# Designing a minibinder against a peptidase C45 hydrolase

The target is a peptidase C45 hydrolase domain-containing protein from Myxococcota. The binding site spans a helical face and neighbouring strands and loops.

Target sequence: MTLTEPICFDQRTPAARGEAHGAMFRREIRELARIRTELCLVRGAFGSVDVLRAVAAAHLPVLEAFDADLSAELHGIARAAEIDPVDLVILNHYTDLRDVPPSVLGGVGGSDPGGCTAVYTDGLYGPVLGQTWDMHGTAAPFVRVFRFDPPDGPETVCFSLTGCLGMAGISGTGVAVTINNLASTDAQVGVVWPALVRRMLAQPDAEAARDLLLGTRLSSGHHYMIADGTSFFGVECSGRRKAVTQRGAKASFLHTNHCFDPSLRAVERVHPSSTTFRRMELASTLFVQMRPKTLEDLWALLSSHEGYPRSICSHVDDAAGDPSASRTCGAIAMALCGGRVLATAGCLVENPPAEIRIRRWQGRPEIPYVEVEP

Starting binder: MEEELKELFGENLSKKQEKLFRKFLKDLKNYDKFSEDDKEQVISIIKQSFQYVFEDPEEFEKKFRKFLKKFF

The two are predicted to dock like this:
């Protein structure tokens, strides 16, 4: 799959956008839902598929109460893909569902359930924000970039999966969001996290998106970087706890998959096989060396194979032969002034990025380049 | 410099953390020639890299800025 252009859904109603999505990717959605159901059973502590499905089903009324339009979109996907909406909750909410039985650490030894390296910095043309997305390798065929472009709402570009409402992205309002999984011991039934991201992206600015996150009942943990052209917030979350741990539009911030805030560290659950500490060190040293100034510089940092295969652009040690082993399945980088986007599926070195631009940009305009002479 | 490193970190640094910090110092050899934006950005990243070590990251930042002025 080549990410030369995003897949566009411009239908007027949420239900119609969901139906178009579900019809276009029916096979892929059914297959990914099956894959993630099996992974929840293997890596989670659900005693049976019936228990998993009951826990997933409990998220549907929470989603409806949170945002009726996103619920209608999800149900539209389910109708057109000819699957139960519960299976779409499993697809969308996989990382959080695995954490909901709080007495059990999920998975088997050796496999990290996923990772991300997220970077924010101010640059020559305004701030830039981006991340790698590391996930079970069997997710890789389903990575897409979507453009949601309804005539009566903001345009949104999301790094996503077939059947997913959206993951990291940027909207025409000027808001961008990245996501890093933070496994936690206090997970609960809460809002399906891709719906939360989609709703944050629809906010008028980063402060409103942060406030929405702070007021939302969460299921499990993520680090969210939330930015627009003027403000930046990093928020560490668990199922029940939240802390704004990073702020400042002119500073630079990194996050991988472990907590810094003491209250979040008290409930964190870092898998022993995770490369999170290694990727944080790699990203920190590369940042100091490179001092990235452009969207392209940020992309180069995220593309790094330093320390291969346990690198920022993560690869699998071939000796294991496990197709579900975690690896970088793609990346997105976003310019917060002007709305340029770089995105790819798979390895960033082997797969040149698609260059995408928000068409209906209402955020801060691109800052003109000013060359500073000695 | 060893005395100032001790003041910055006390006795809380592992050998791995010390190696990382010395790598940062090597990469900062031209720090005095960095723009003010670059200085703030690298300070932010280095502070974040060591916040597992400190009870008070803001106190580390103050000491680290003093260290940078003295040696760079």
């Amino acid at each position: 799959m080549t990410l030369t252009e995003p897949i566009c859904f411009d239908q007027r109603t949420p239900a119609a956008r969901g139906e178009a999505h579900g019809a276009m990717f029916r096979r892929e959605i059914r297959e990914l839902a099956r894959i993630r159901t099996e992974l929840c059973l293997v890596r989670g502590a659900f005693g049976s598929v019936d228990v998993l499905r009951a826990v997933a089903a409990a998220h549907l009324p929470v989603l409806e109460a949170f945002d009726a339009d996103l619920s209608a979109e999800l149900h539209g996907i389910a109708r057109a893909a000819e699957i139960d909406p519960v299976d779409l909750v499993i697809l969308n909410h996989y990382t959080d569902l695995r954490d909901v039985p709080p007495s059990v650490l999920g998975g088997v030894g050796g496999s990290d359930p996923g990772g991300c390296t997220a970077v924010y910095t101010d640059g020559l043309y305004g701030p830039v924000l981006g991340q790698t997305w590391d996930m079970h390798g069997t997710a890789a065929p389903f990575v897409r970039v979507f453009r949601f472009d309804p005539p009566d709402g903001p345009e949104t570009v999301c790094f996503s999966l077939t059947g997913c409402l959206g993951m990291a992205g940027i909207s025409g309002t000027g808001v961008a969001v990245t996501i890093n999984n933070l496994a936690s011991t206090d997970a609960q039934v809460g809002v399906v996290w891709p719906a939360l991201v989609r709703r944050m992206l629809a906010q008028p600015d980063a402060e409103a998106a942060r406030d929405l996150l702070l007021g939302t009942r969460l299921s499990s943990g993520h680090h969210y970087m939330i930015a627009d052209g003027t403000s930046f917030f990093g928020v560490e979350c668990s199922g029940r706890r939240k802390a704004v741990t990073q702020r400042g539009a002119k500073a630079s911030f990194l996050h991988t998959n472990h907590c810094f805030d003491p209250s979040l560290r008290a409930v964190e659950r870092v898998h022993p096989s995770s490369t999170t500490f290694r990727r944080m060190e790699l990203a920190s040293t590369l940042f100091v060396q490179m001092r990235p100034k452009t969207l392209e510089d940020l992309w180069a940092l995220l593309s790094s194979h330093e320390g291969y295969p346990r690198s920022i652009c993560s690869h699998v040690d071939d000796a294991a032969g496990d197709p579900s082993a975690s690896r970088t399945c793609g990346a997105i980088a976003m310019a917060l002034c002007g709305g340029r986007v770089l995105a790819t599926a798979g390895c960033l070195v082997e797969n040149p990025p698609a260059e995408i631009r928000i068409r209906r940009w209402q955020g801060r305009p691109e800052i003109p380049y000013v060359e500073v002479e000695p | 410099m060893e005395e100032e490193l001790k003041e910055l970190f006390g006795e809380n640094l592992s050998k791995k953390q010390e190696k990382l910090f010395r790598k940062f110092l090597k990469d900062l050899k031209n720090y005095d020639k960095f723009s003010e934006d670059d200085k703030e950005q690298v300070i932010s990243i280095i502070k974040q890299s060591f916040q597992y070590v400190f009870e008070d990251p803001e106190e580390f930042e103050k000491k680290f800025r003093k260290f940078l002025k003295k040696f760079f």

All structures and outcomes here are computed predictions, untested by experiment. Each variant derives from the parent, the best design so far. Unless marked otherwise, residues numbered up to 72 are the binder's and higher numbers the target's.

## Phe34 to Gln, Ile46 to Phe, Gln51 to Trp

Q: Phe34 rests against Arg291, Ile46 against Val288 and Gln51 against Phe260. Would these mutations make binding worse or better?

A: Far worse, the prediction says. Gln34 hydrogen-bonds to Arg291 and Trp51 still meets Phe260, but Phe46 loses Val288, perhaps because a ring fits poorly there.

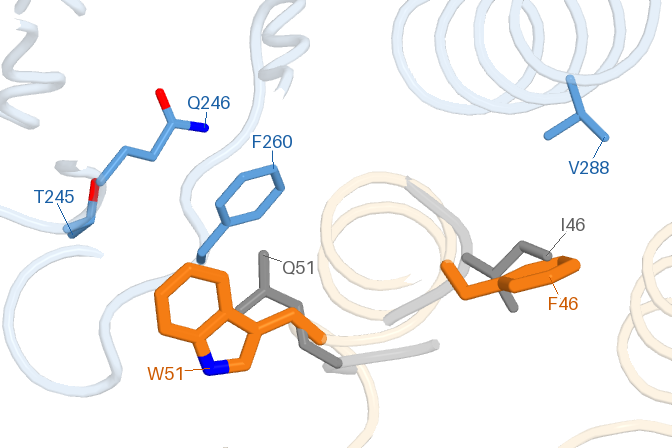
Gln51 to Trp and Ile46 to Phe (old side chains gray, new orange), with target Phe260 and Val288 in blue. The close-ups each come from a single predicted structure, whose polar contacts are dashed; only those that persist from model to model count as bonds in the text.

## Leu20 to Phe, Lys23 to Arg, Val42 to Ala, Ile45 to Leu

Q: Leu20 touches Glu281, Lys23 touches Thr285, and Val42 meets Val288 and Arg291. Ile45 nestles among Ser252, Phe253, Leu254, Ser284 and Phe287. Would you expect these mutations to destabilise the complex?

A: Yes, severe destabilisation is predicted. Phe20 keeps Glu281, Arg23 loses Thr285, Ala42 grazes Val288, and Leu45 retains only Leu254 and Phe287. Isoleucine's branching may fill this hollow better.

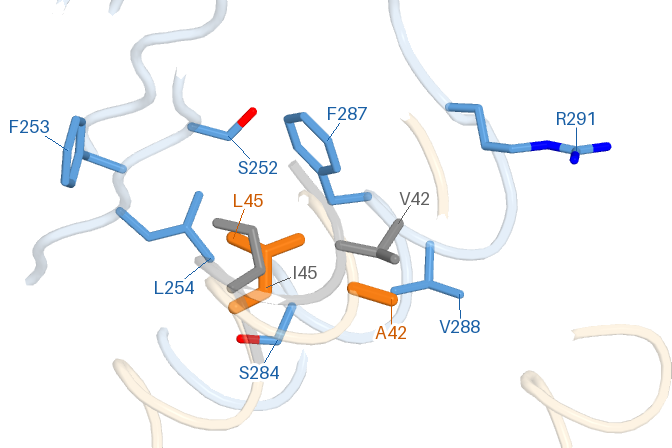
Ile45 to Leu and Val42 to Ala, with target Leu254, Phe287 and Val288.

## Asn30 to Asp, Asp38 to Glu

Q: Asn30 has no stable target partner, while Asp38, on helix 3, salt-bridges Arg291 and Lys293. How does this variant bind compared with the parent?

A: It is predicted to bind more tightly and becomes the parent. Glu38 keeps both bridges and also lies against Lys293. Its reach may help, as may the charge of Asp30, which makes no lasting contact.

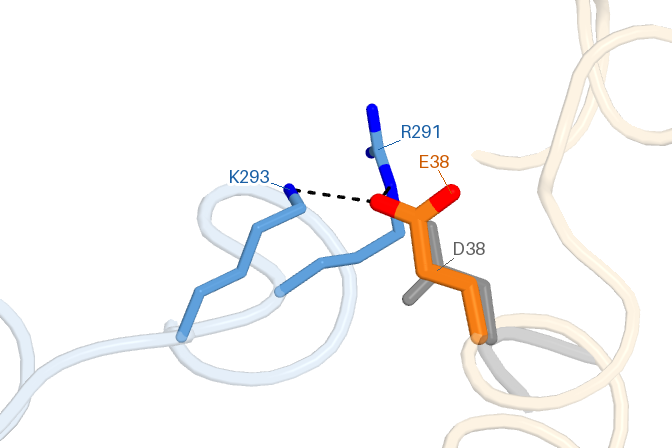
Asp38 to Glu, with target Arg291 and Lys293.

## Asp27 to Val, Gln41 to Arg, Gln51 to His

Q: Asp27 hydrogen-bonds to Gln289, and Gln41 to Thr121 and the Asp122 backbone. Gln51 touches Phe260. Do these mutations push affinity up or down?

A: Down, as modelled. Val27 meets Val288 and Gln289 without hydrogen bonding, Arg41 keeps Asp122 but loses Thr121, and His51 leaves Phe260. Any of these losses could contribute.

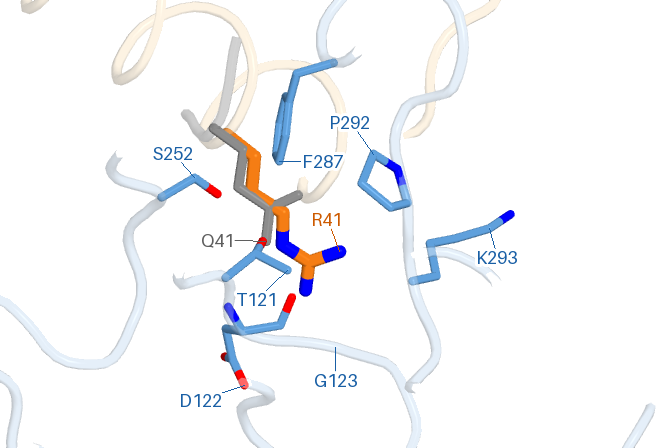
Gln41 to Arg, with target Thr121 and Asp122.

## Leu20 to Pro, Gln41 to Met, Ile46 to Asn

Q: Leu20 touches Glu281, Gln41 bonds to Thr121 and Asp122, and Ile46 touches Val288. Do these mutations leave affinity intact?

A: No, predicted affinity drops sharply. The binder cannot be placed reliably, so contacts offer no explanation. Proline may disrupt helix 2, methionine lacks glutamine's amide, and asparagine may suit nonpolar Val288 poorly.

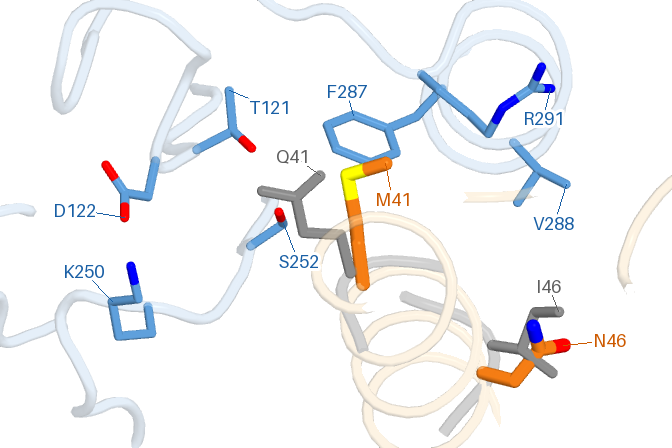
Gln41 to Met and Ile46 to Asn, laid onto the parent's pose, with target Thr121 and Val288.

## Asp27 to Ile, Glu38 to Asp, Val42 to Ala

Q: Asp27 bonds to Gln289, Glu38 pairs with Arg291 and Lys293, and Val42 touches Val288 and Arg291. Would this variant bind worse or better?

A: Neither: predicted binding is similar, and the parent stays. Ile27 covers Thr285, Val288 and Gln289, Asp38 keeps both bridges, and Ala42 scarcely reaches Val288. Added packing at 27 may offset the shorter side chains.

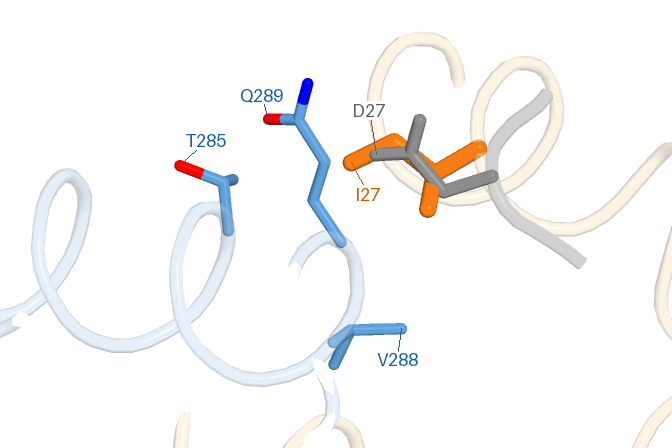
Asp27 to Ile, with target Thr285, Val288 and Gln289.

## Lys16 to Arg, Leu20 to Tyr, Glu38 to Lys, Gln41 to Phe

Q: Leu20 and, faintly, Lys16 touch Glu281. Glu38 pairs with Arg291 and Lys293, and Gln41 bonds to Thr121 and Asp122. Would you expect these mutations to destabilise the complex?

A: Yes, the computed complex is much less stable. The binder shifts, and none of the new residues holds a contact. Lys38 plausibly repels the basic pair, while Phe41 cannot supply glutamine's hydrogen bonds.

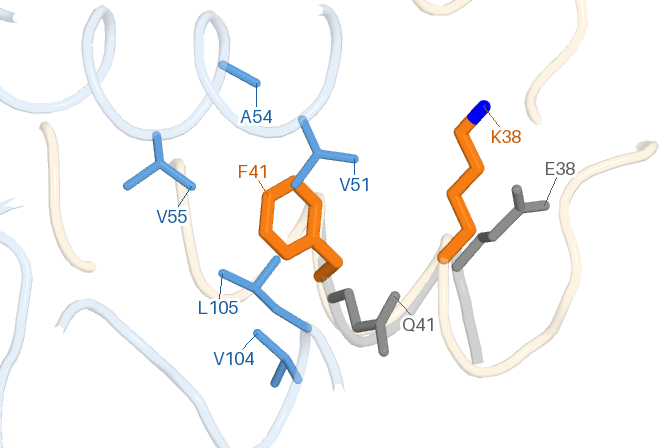
Gln41 to Phe and Glu38 to Lys, with the parent laid onto the variant's pose beside target Val51, Val55 and Leu105.

## Asp27 to His, Phe34 to Met, Phe54 to Leu

Q: Asp27 bonds to Gln289. In the binder's loops, Phe34 touches Arg291 and Phe54 has no regular target partner. How does this variant's binding compare with the parent's?

A: It is modelled as tighter, and the mutations carry forward. His27 meets Val288 and Gln289, Met34 keeps Arg291, and Leu54 stays uninvolved. Asp30 now salt-bridges Arg291, and Tyr52 hydrogen-bonds to Glu268 and, through its backbone, Arg265. The gain may be partly indirect.

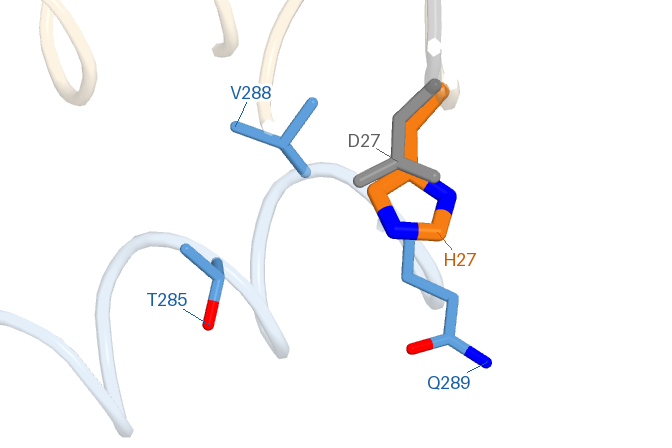
Asp27 to His, with target Val288 and Gln289.

## His27 to Asn, Glu38 to Arg, Ile46 to Met

Q: His27 touches Val288 and Gln289, Glu38 pairs with Lys293, and Ile46 meets Val288. In your view, does affinity go up or down?

A: Down, by prediction. Asn27 bonds to Gln289, but it and Met46 lose Val288. Arg38 bonds to the Val288 backbone yet sits beside Arg291, so repulsion and lost packing are plausible causes.

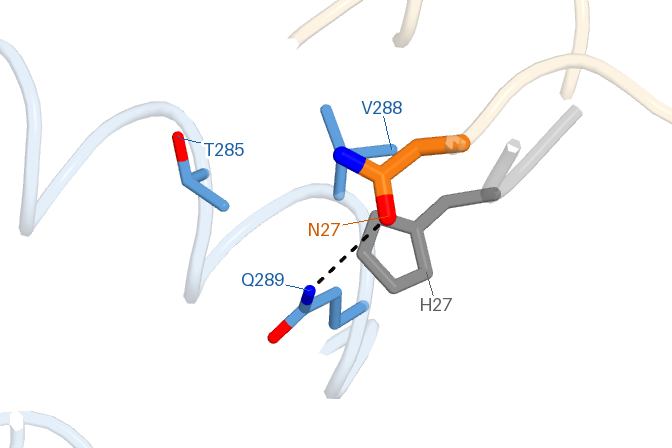
His27 to Asn, with target Val288 and Gln289.

## Glu7 to Phe, His27 to Tyr, Asp37 to Leu, Val42 to Ser

Q: Glu7 and Asp37 lack lasting target contacts. His27 touches Val288 and Gln289, and Val42 touches Val288 and Arg291. Do these mutations leave affinity unchanged?

A: No, predicted affinity increases, making this the parent. Tyr27 keeps histidine's partners, and its backbone bonds to Arg291. Leu37 brushes Asp122 and Lys250, Ser42 grazes Val288, and Phe7 stays clear. Ile45 gains Val288, suggesting a closer fit, though no mutation can be credited alone.

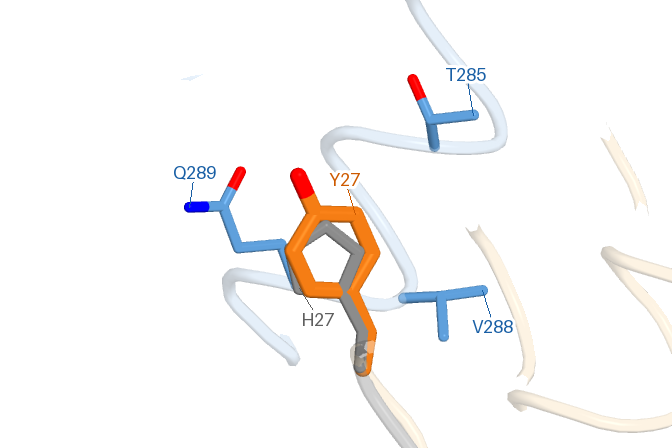
His27 to Tyr, with target Val288 and Gln289.

## Glu18 to Lys, Asp30 to Asn

Q: On helix 2, Glu18 has no stable target partner and Asp30 pairs with Arg291. Would these mutations make binding worse or better?

A: Worse, as computed. Neither new residue holds the target, and Tyr27 loses its backbone bond. Removing Asp30's salt bridge probably matters, although Glu38 regains one to Arg291 and Lys18 may contribute.

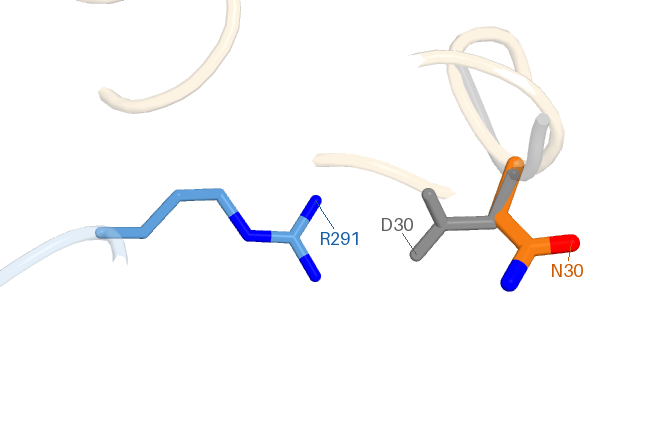
Asp30 to Asn, with target Arg291.

## Tyr27 to Asp, Met34 to Trp, Gln51 to Met, Tyr52 to Trp

Q: Tyr27 meets Val288, Gln289 and Arg291, Met34 touches Arg291, and Gln51 touches Phe260. Tyr52 contacts His258, Cys259, Arg265, Glu268 and Phe277. Would you expect a less stable complex?

A: Yes, destabilisation is predicted. The binder shifts and Asp27 disengages. Trp34 and Met51 keep their partners, while Trp52 meets His258, Phe277 and Met280 without tyrosine's hydrogen bonds. Lost packing along helix 2 may be responsible.

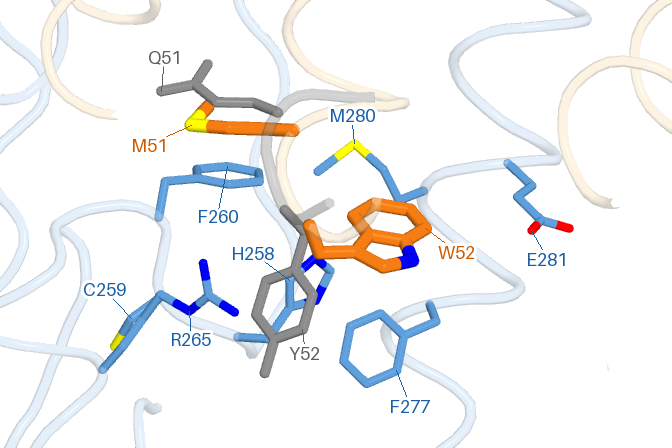
Tyr52 to Trp and Gln51 to Met, with target His258, Phe260 and Phe277.

## Met34 to Gln, Ser42 to Met, Ser44 to Gln, Gln48 to Trp

Q: Met34 touches Arg291 and Ser42 grazes Val288. Ser44 and Gln48 bond to the Ser252 backbone, Gln48 also to Leu254's. How does this variant bind relative to the parent?

A: Far more weakly, by prediction. Gln34 and Met42 contact Arg291, Gln44 brushes Ser252, and Trp48 lies against Gln246, Phe253 and Phe260. This packing apparently cannot replace the hydrogen bonds to the target backbone.

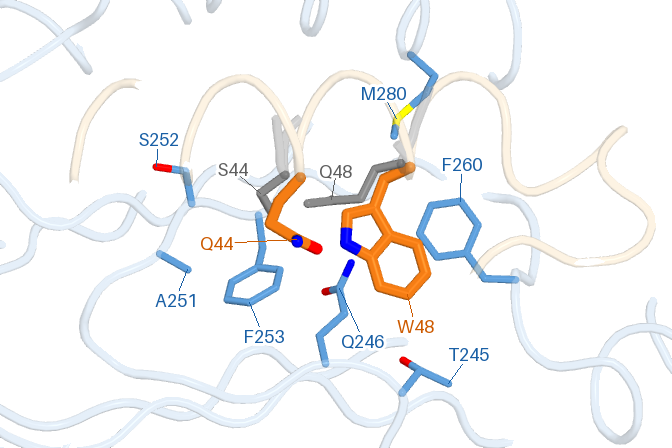
Gln48 to Trp and Ser44 to Gln, with target Ser252, Phe253 and Phe260.

## Phe24 to Tyr, Tyr27 to His, Ser44 to Asn, Tyr52 to Val

Q: Phe24 covers Ser284, Thr285 and Val288, and Tyr27 meets Val288, Gln289 and Arg291. Ser44 bonds to Ser252, and Tyr52's partners include His258, Arg265 and Phe277. Do these mutations push affinity up or down?

A: Neither, it seems from the prediction, so the parent stays. Tyr24 adds a hydrogen bond to Ser284, while His27 and Asn44 preserve the contacts. Val52 touches only Phe260, a loss the new bond may offset.

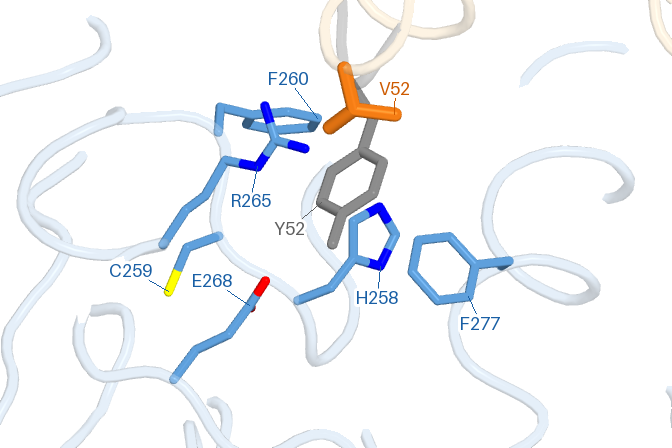
Tyr52 to Val, with target Phe260, Arg265 and Phe277.

## What this target wants

The best design, predicted to bind far better than the start, carries Phe7, Tyr27, Asp30, Met34, Leu37, Glu38, Ser42 and Leu54.

Final sequence: MEEELKFLFGENLSKKQEKLFRKFLKYLKDYDKMSELEKEQSISIIKQSFQYVLEDPEEFEKKFRKFLKKFF

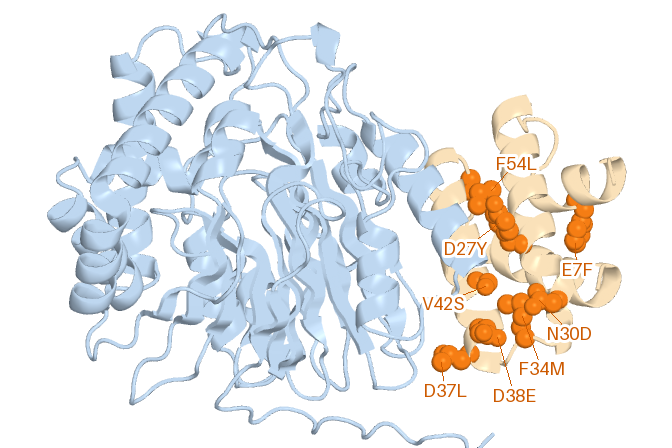
The final complex, target pale blue and binder pale orange, with side chains changed from the start as orange spheres.

The predictions favor a nonpolar core of Phe24, Ile45 and Ile46 around target Val288, with a ring at 27 alongside. They favor acids at 30 and 38 facing Arg291 and Lys293, and hydrogen bonding from Gln41, Gln48 and a small polar residue at 44. Position 42 can be small, and Tyr52, though well connected, appears replaceable in some combinations.

They disfavor positive charge at 38, proline in helix 2, bulky residues at 44 and 48, and replacing Gln41, Ile45 or Ile46, though each warning rests on mutations tried together.